# A nanobody on the strand face of FrpC

The binder covers a surface of the iron-regulated protein FrpC from Celeribacter marinus that is built mainly from β-strands, bordered by loops and a short helical stretch. Aromatic and aliphatic side chains lie here beside a small acidic patch. The target sequence may represent just one domain of the protein.

Target: MAIFLVWELSDLTQVGSGFSVNTGATPELVHVVDEDAFLENTDSTQTLETAQTLNGSSYATNSAVFVEDSYVMRPAGGPTDGSQDFTIFLLHVGGDWVGAASTAPLVEGASYTYVGSANTNPSVAYADLHVCFQAGT

Starting nanobody (VHH): EVQLVESGGGLVQPGGSLRLSCTASGMISDILDMGWYRQAPGNQRELAATIIGEDVPHYADSVKGRFTISRDKNTVYLQMNSLKPEDTAVYYCHLLLWLRGGRLRKYWGQGTQVTVSS

Predicted structure:
């Protein structure tokens, strides 16, 4: 079982050659069952561990989860040497685009620009995806 | 309803040039990604070149320096120079739209054949 944060599409606004994170945006913690340690485009063993509501729609336990497209991003006005660059992965659940997983936290109200790297067959280790530790005891 | 209309493919000798065009028609919202992917027989579809957002180009290593992508509004162009037999493939126009209401929609063209053969 793997967990990671997803910023829902309804919380993001495309602006020019990038996007901003809407004021009040709260990422969702997504729970995935997988046979390996990688979130991929075509891994049929990647499914929701439990029913979840994402991007305004409900998805049942075992709904298929995969990433289809990834883009390298830079904080707006950030260093051009790539030291703060990170990658987002556009996530499908149950056949719908629901949001973006990311290797760095996205900051509410911040803007990010595309850095000219696109991949339609991405693979990323769950360990590299940003996760906020789920509240518990 | 969005439709993609591609043109410009054909047969050319090694070292030759071709120019592909693709026009998106219909209700076009914000474009996240518009460009060209290609698929040779027996291979997976792969990126050739795309424009991300308004003006950020990205090229596959195999075409860098030989292909040039550009966009004018809803039309994307791929200038292909110094063509090699390895560039032989069906070239598909690709469009990823960022729709209102927090949605994405992906579109593919029907494909245009490019053949580089002596």
């Amino acid at each position: 079982m793997a967990i990671f944060l997803v910023w829902e599409l309804s919380d993001l606004t495309q602006v020019g050659s990038g996007f901003s994170v809407n004021t009040g945006a709260t990422p969702e913690l997504v729970h995935v069952v997988d046979e390996d340690a990688f979130l991929e485009n075509t891994d049929s063993t990647q499914t929701l561990e439990t029913a979840q509501t994402l991007n305004g729609s409900s998805y049942a336990t075992n709904s298929a989860v995969f990433v289809e497209d990834s883009y390298v991003m830079r904080p707006a006005g950030g260093p051009t040497d790539g030291s703060q660059d990170f990658t987002i992965f556009l996530l499908h659940v149950g056949g719908d685009w629901v949001g973006a997983a990311s290797t760095a936290p996205l900051v509410e109200g911040a803007s990010y620009t595309y850095v000219g790297s696109a991949n339609t067959n991405p693979s990323v280790a769950y360990a590299d995806l940003h996760v906020c530790f789920q509240a518990g005891t | 309803e969005v439709q993609l209309v591609e043109s410009g493919g054909g047969l050319v000798q090694p070292g030759g040039s071709l120019r592909l065009s693709c026009t998106a028609s219909g209700m076009i919202s914000d474009i996240l990604d518009m460009g060209w992917y290609r698929q040779a027989p027996g291979n997976q579809r792969e990126l050739a070149a795309t424009i991300i957002g308004e003006d950020v180009p990205h090229y596959a290593d195999s075409v860098k320096g030989r292909f040039t992508i550009s966009r004018d509004k809803n039309t994307v162009y791929l200038q292909m120079n110094s063509l090699k037999p390895e560039d032989t493939a069906v070239y598909y126009c690709h469009l990823l739209l960022w729709l209102r209401g927090g949605r994405l929609r992906k579109y593919w063209g029907q494909g245009t054949q490019v053949t580089v053969s002596s």

Residues are numbered sequentially along each chain, without an antibody numbering scheme. Every structure and every verdict on binding here is computed, and none comes from measurement. Each step applies several replacements to the current lead, initially the starting nanobody, and is judged against it.

## The rim and the hydrophobic centre

The first step, D30Q+E54L+G102I+K106W, is strongly disfavored by the calculation, which finds no reliable binding arrangement. In the lead, binder K106 in CDR3 forms salt bridges with target E68 and D69, which tryptophan cannot supply. The backbones of binder G102 and E54 hydrogen-bond to target N55 and S17, respectively, while binder D30 only grazes target Q14. Lost charge pairing or a stiffer loop at 102 could each contribute.

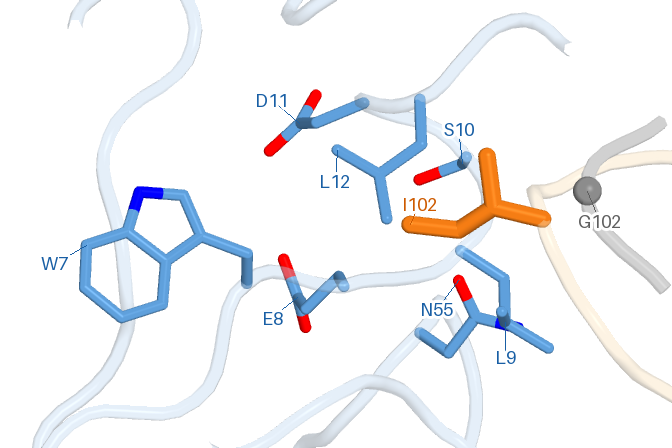
G102I overlaid on the lead's pose near target L9, L12 and N55, with the old side chain gray, the new one orange and target residues blue. In every panel, a dashed line is a polar contact in that particular model; only those that persist from model to model count as bonds in the text.

With D30N+V56P+H58F, predicted affinity falls sharply, and the model cannot place the binder with confidence. In the lead's CDR2, V56 rests against target Y114, and H58 against target G116 and S117. Proline removes a backbone NH and restricts the chain, so it may distort this loop, though the step does not isolate it.

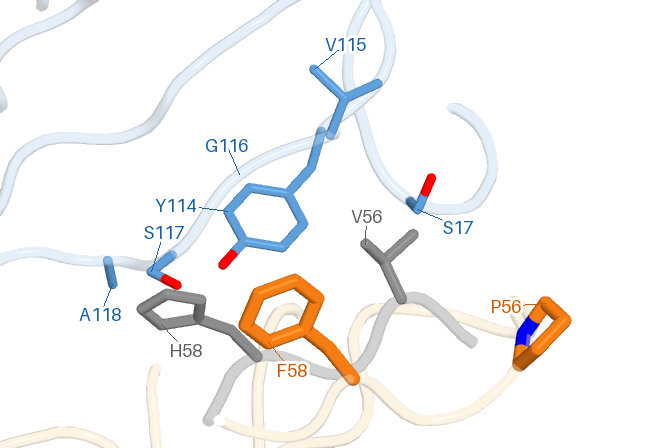
H58F and V56P beside target Y114, G116 and S117.

L32I+H58L+L96I+R103H is predicted to impair binding severely and leaves no dependable complex to inspect. Binder L32 in CDR1 lies against target Y71 and Y114, and binder L96 in CDR3 also meets that Y71. Isoleucine is just as hydrophobic but branches nearer the backbone, which may suit these rings poorly. The binder also gives up the ring at 58 and alters R103, which only brushes target L9.

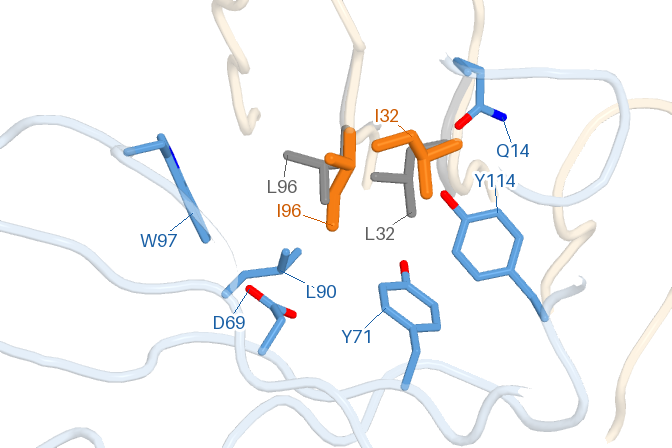
L32I and L96I near target Y71, W97 and Y114.

The D55L+L96S+L104Q variant is much less likely to bind, by the model, and its position is uncertain. Binder D55 hydrogen-bonds to target S17 in the lead, and leucine has no polar side chain to offer there. Binder L96 covers target Y71, while binder L104 sits among target L9, L90 and W97. Polar groups in these two places would shed water with little in return, a plausible cost.

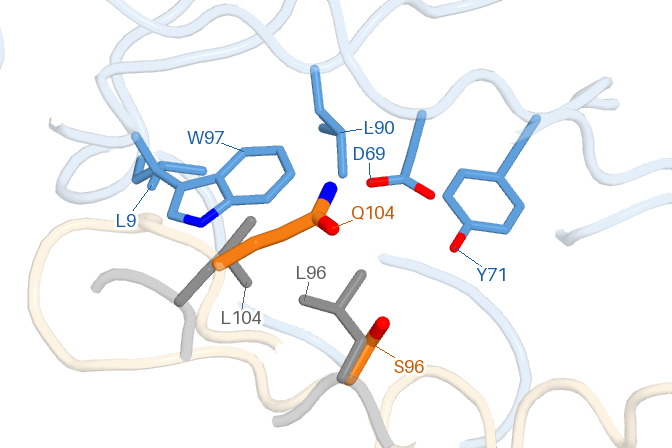
L104Q and L96S superimposed on the lead's pose near target L9, Y71, L90 and W97.

## CDR1, CDR3 and their neighbours

D30N+M34F+R105D leaves predicted affinity essentially unchanged, so the starting sequence remains the lead. Binder N30 skims target Q14 as the aspartate did, and binder positions 34 and 105 have no persistent partner before or after. Elsewhere, binder Q44 gains a hydrogen bond to target N121 and binder W98 reaches target L9, while binder V56 leaves target Y114. Even a charge reversal appears tolerable away from the main contacts.

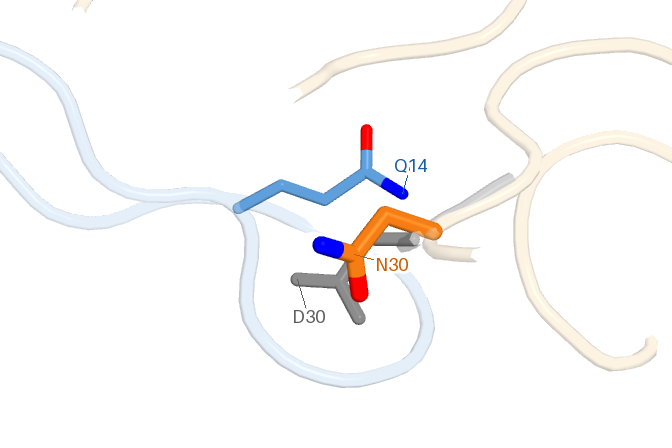
D30N beside target Q14.

The calculation heavily disfavors G102D+L104P+K106Y and settles on no trustworthy docking. All of these replacements fall on CDR3 residues that engage the target. Tyrosine at 106 removes the positive charge facing target E68 and D69, and proline at 104 cannot reach as far toward target L9, L90 and W97. Aspartate at 102 may also disturb the backbone that bonds to target N55.

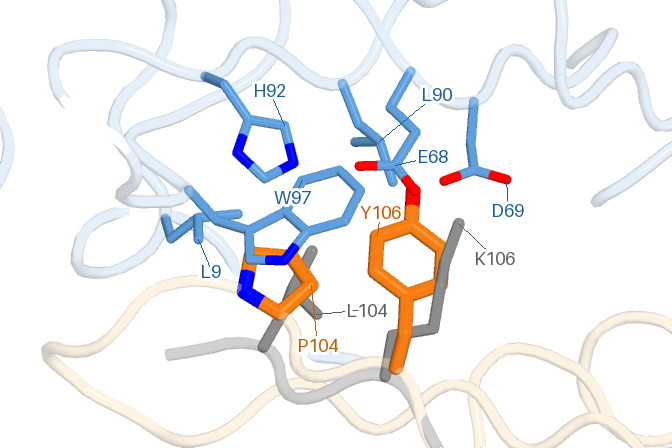
K106Y and L104P laid onto the lead's pose near target E68, D69, L90 and W97.

D30S+L32T+I52M is predicted to weaken binding greatly, with no well-defined complex. Binder L32 and I52 jointly cover target Y71 and Y114 in the lead, and I52 also meets target G116. Threonine offers less nonpolar surface, and methionine trades a compact branched shape for a flexible one. Either seems a likelier cause than serine at the binder's peripheral position 30.

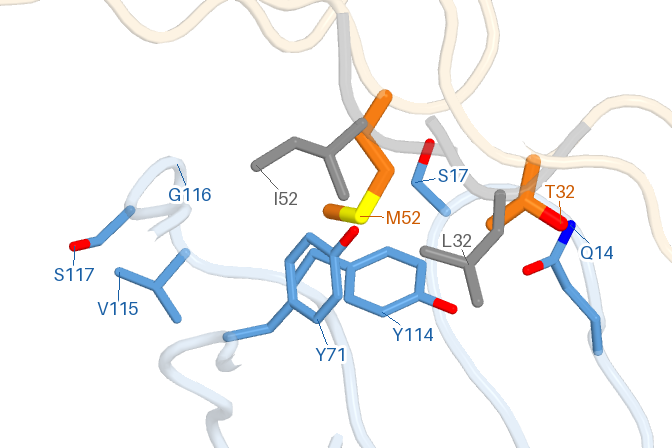
I52M and L32T overlaid on the lead's pose near target Y71, Y114 and G116.

For D33Y+L96W+L104V, predicted affinity drops steeply and the binder's placement is unresolved. Binder D33 hydrogen-bonds to target Y71 in the lead, with binder L96 against the same ring. Large aromatics at both positions could crowd that tyrosine, while valine at binder 104 shortens the reach toward target L9, L90 and W97.

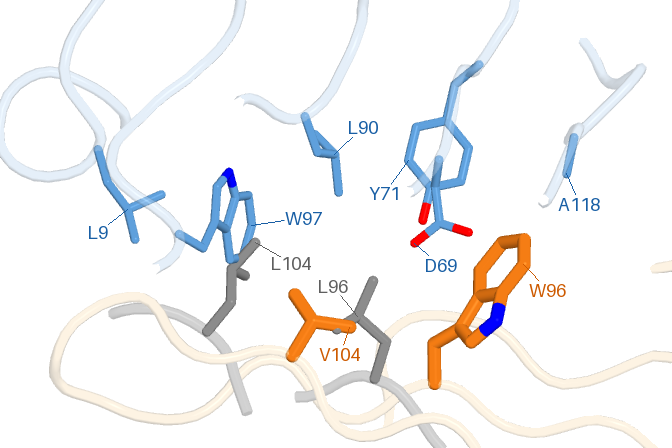
L96W and L104V near target L9, Y71, L90 and W97.

## The acidic patch beside target W97

H58F+L104M+K106R is predicted to improve binding and becomes the current lead. Binder F58 keeps the histidine's contacts with target G116 and S117 and adds A118. Binder M104 occupies the same target L9, L90 and W97 cluster as leucine did. Binder R106 preserves the salt bridges to target E68 and D69 and still lies along W97, although binder D33 loosens its contact with target Y71.

Each replacement keeps the general character of its predecessor, and the gain belongs to the set. With both D30N and H58F now seen in tolerated variants, V56P becomes the main suspect in the second step.

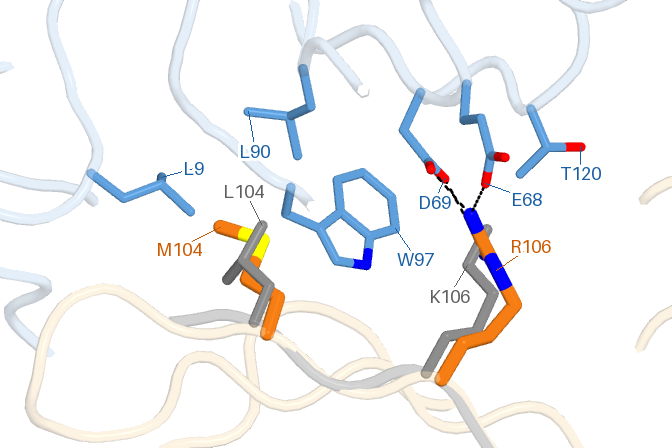
K106R and L104M near target L9, E68, D69, L90 and W97.

I31V+G53S+G102Q+R106Y makes the binder far less likely to bind, by the model, and yields no credible arrangement. Tyrosine again removes the cation that pairs with target E68 and D69. Binder I31 and G102 bond through their backbones to target Q14 and N55, respectively, and binder G53 lies just at the edge of target G16 and Y114. Adding side chains to the glycines might reshape their loops, so the charge is only one candidate.

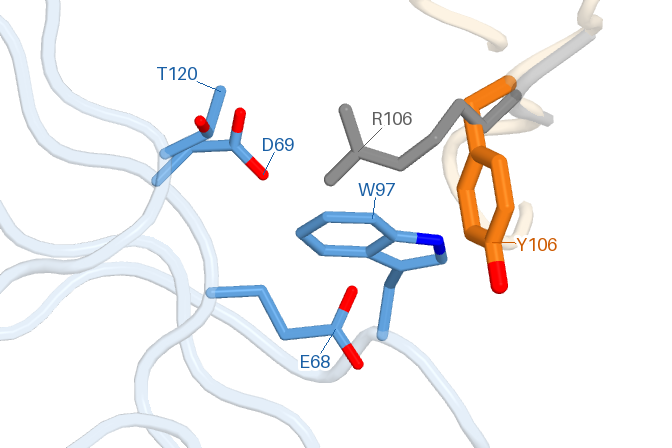
R106Y superimposed on the lead's pose near target E68, D69 and W97.

## CDR1 and CDR2 along target Q14 to G18

D30N+L32W+R105D is favored by the calculation, and all three replacements are carried forward. Where leucine met target Y71 and Y114, binder W32 spreads across target Q14, S17, G18 and Y71. Binder N30 still only grazes target Q14, and binder D105 just brushes target W97. Since D30N and R105D were part of an earlier neutral step, the broad indole ring is the likeliest source of the gain.

The surroundings shift too. Binder V56 gains target S17, while binder E54 leaves target G16 and binder I52 leaves target G116. Binder D33 rests on target Y71 again, but now sits near the like charge of target D69.

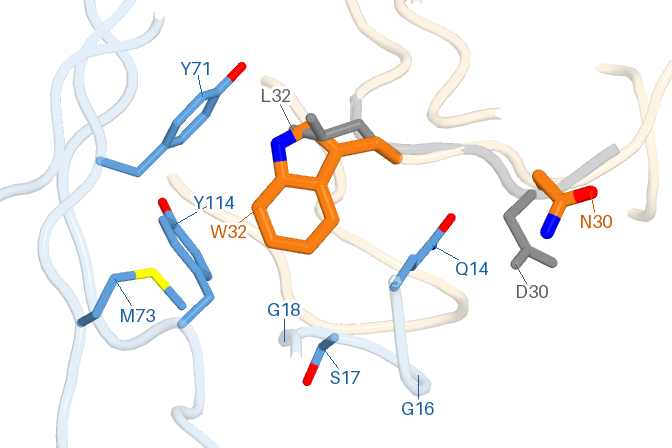
L32W and D30N near target Q14, S17, G18, Y71 and Y114.

G53A+V56W+H94F is predicted to impair binding substantially. Binder A53 gains contact and a backbone hydrogen bond with target S17. Binder W56 lies along target Y114, V115 and G116, giving up the valine's contact with S17, and binder F94 loses the histidine's faint touch on target T120. In the framework, L47 takes over from Y37 against that threonine. The new contacts look reasonable and do not explain so large a decline.

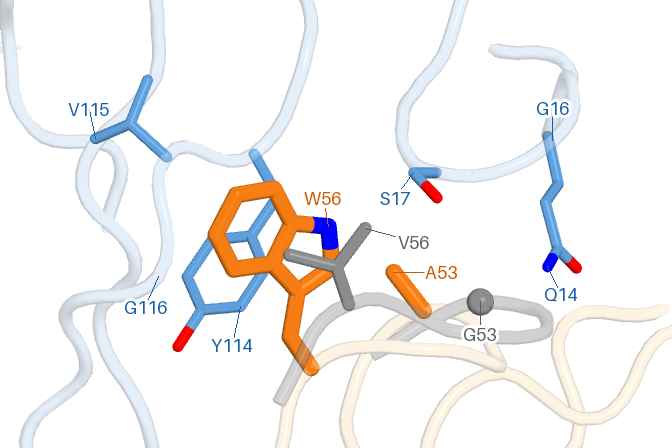
V56W and G53A near target S17, Y114, V115 and G116.

Predicted affinity falls a long way with N30T+M104V+D105V. Binder T30 makes firmer contact with target Q14, and binder V105 has no lasting partner. Binder V104 keeps target L9 and W97 but loses L90, along with the backbone hydrogen bond that M104 makes to target W97 in the lead. Binder W32 leaves target Q14, S17 and G18 for L9 and L90, and hydrogen-bonds to target Y114. One reading is that the shorter valine leaves a gap and the interface rearranges around it.

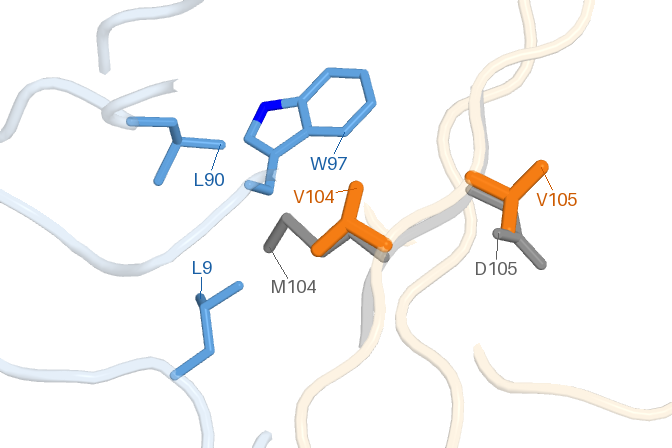
M104V and D105V near target L9, L90 and W97.

D33G+M34F+E54D+P57T is predicted to strengthen binding and takes over as the current lead. Glycine at binder 33 gives up the aspartate's hydrogen bond and contact with target Y71, but also removes a negative charge near target D69. Binder positions 34, 54 and 57 have no steady partners before or after. Binder W32 adds target Y114, and framework Y37 now touches target A118 and hydrogen-bonds to its backbone. Relief of repulsion and closer seating are plausible reasons, though no replacement is tested alone.

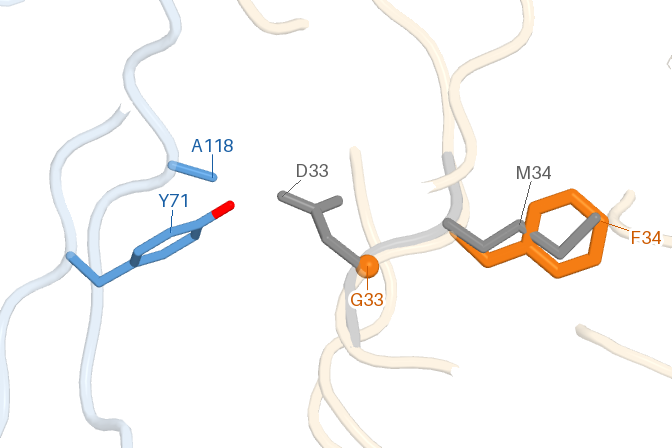
D33G and M34F near target Y71 and A118.

## Around target Q14 and the aromatic rings

N30R+I31T+R106I is strongly disfavored by the calculation, which cannot position the binder reliably. Isoleucine at binder 106 cannot form the arginine's salt bridges to target E68 and D69, echoing the other uncharged residues tried there. The binder's N30 and I31 lie at target Q14, with I31 bonding through its backbone, so changes in CDR1 may contribute as well.

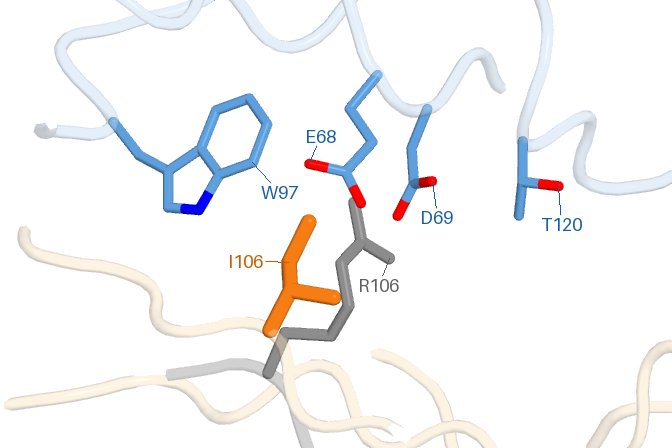
R106I near target E68, D69 and W97.

The model rates W32L+I52V+L96W far less likely to bind and gives it no dependable geometry. Returning binder 32 to leucine removes the ring spanning target Q14, S17, G18, Y71 and Y114. Valine trims binder I52 where it meets target S17 and the same tyrosines. Binder L96 rests against target W97 in this lead, where another tryptophan may be too bulky.

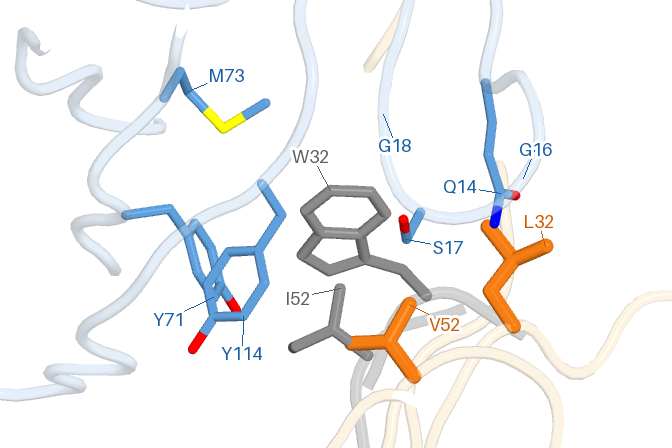
W32L and I52V laid onto the lead's pose near target Q14, S17, Y71 and Y114.

W32K+I52M+W98L brings a large fall in predicted affinity, with the binding mode left uncertain. Lysine puts a flexible, charged chain where binder W32 covers an uncharged surface, and methionine changes the shape of binder 52 against target Y71 and Y114. In CDR3, leucine offers less area than W98 for covering target L12, Q14 and F19. Losing both indoles probably removes much of the close fit.

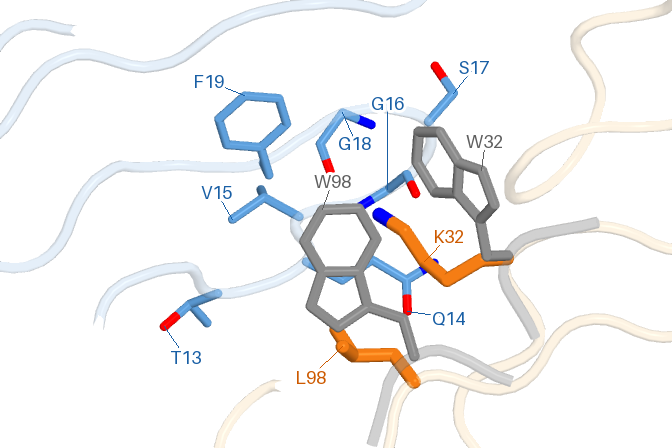
W32K and W98L overlaid on the lead's pose near target Q14, S17, G18 and F19.

W32F+G53T+L96M is predicted to weaken binding markedly, and no convincing complex emerges. Phenylalanine keeps binder 32 aromatic but may not span from target Q14 to Y114. Threonine adds bulk at binder G53, close to target Q14, G16 and S17, and methionine alters how binder 96 meets target W97. These effects cannot be separated.

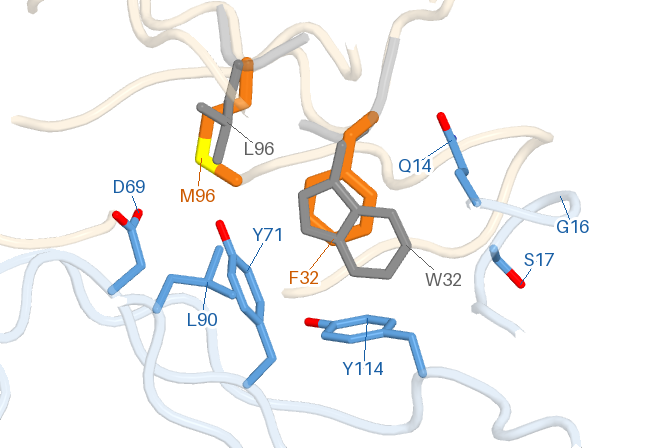
W32F and L96M superimposed on the lead's pose near target Q14, S17, Y71 and Y114.

## What this surface asks of a binder

The best design overall combines H58F+L104M+K106R, D30N+L32W+R105D and D33G+M34F+E54D+P57T. Its interface is modelled with confidence, and its predicted binding is far better than that of the starting nanobody.

Final nanobody: EVQLVESGGGLVQPGGSLRLSCTASGMISNIWGFGWYRQAPGNQRELAATIIGDDVTFYADSVKGRFTISRDKNTVYLQMNSLKPEDTAVYYCHLLLWLRGGRMDRYWGQGTQVTVSS

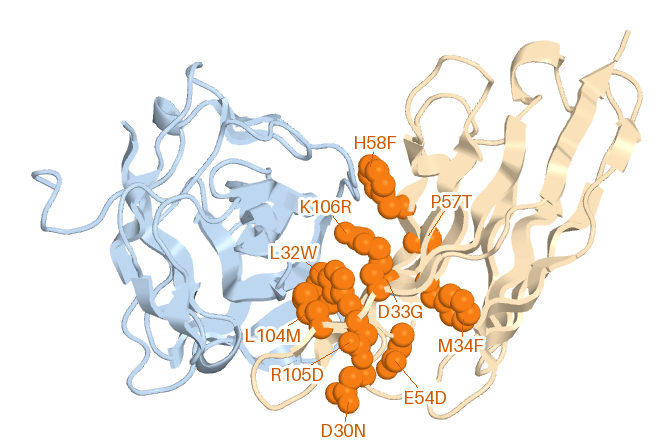
The whole final complex, with the target pale blue, the binder pale orange and side chains that differ from the start as orange spheres.

The predictions favor broad nonpolar coverage of the target's exposed rings. Tryptophan at binder 32 spans target Q14 to Y114, supported by I52 and V56, with phenylalanine at 58 against target Y114, G116 and S117. In CDR3, L96 meets target W97, W98 covers target L12, Q14 and F19, and methionine or leucine at 104 reaches target L9, L90 and W97.

At the acidic patch, the predictions favor arginine or lysine at binder 106 opposite target E68 and D69, and possibly no acid at binder 33. Backbone hydrogen bonds from binder I31 and G102 hold target Q14 and N55, while framework Y37, Q44, L47 and W108 engage the target loop from A118 to N121. Binder positions 30, 34 and 105 appear more permissive.

The changes to avoid are those that recur in disfavored variants: removing the positive charge at binder 106, putting short or polar residues at 104, shrinking W32, replacing I52 or L96, and adding side chains to G53 or G102. Each was tried only alongside other replacements, so these cautions are inferences from patterns in the predictions.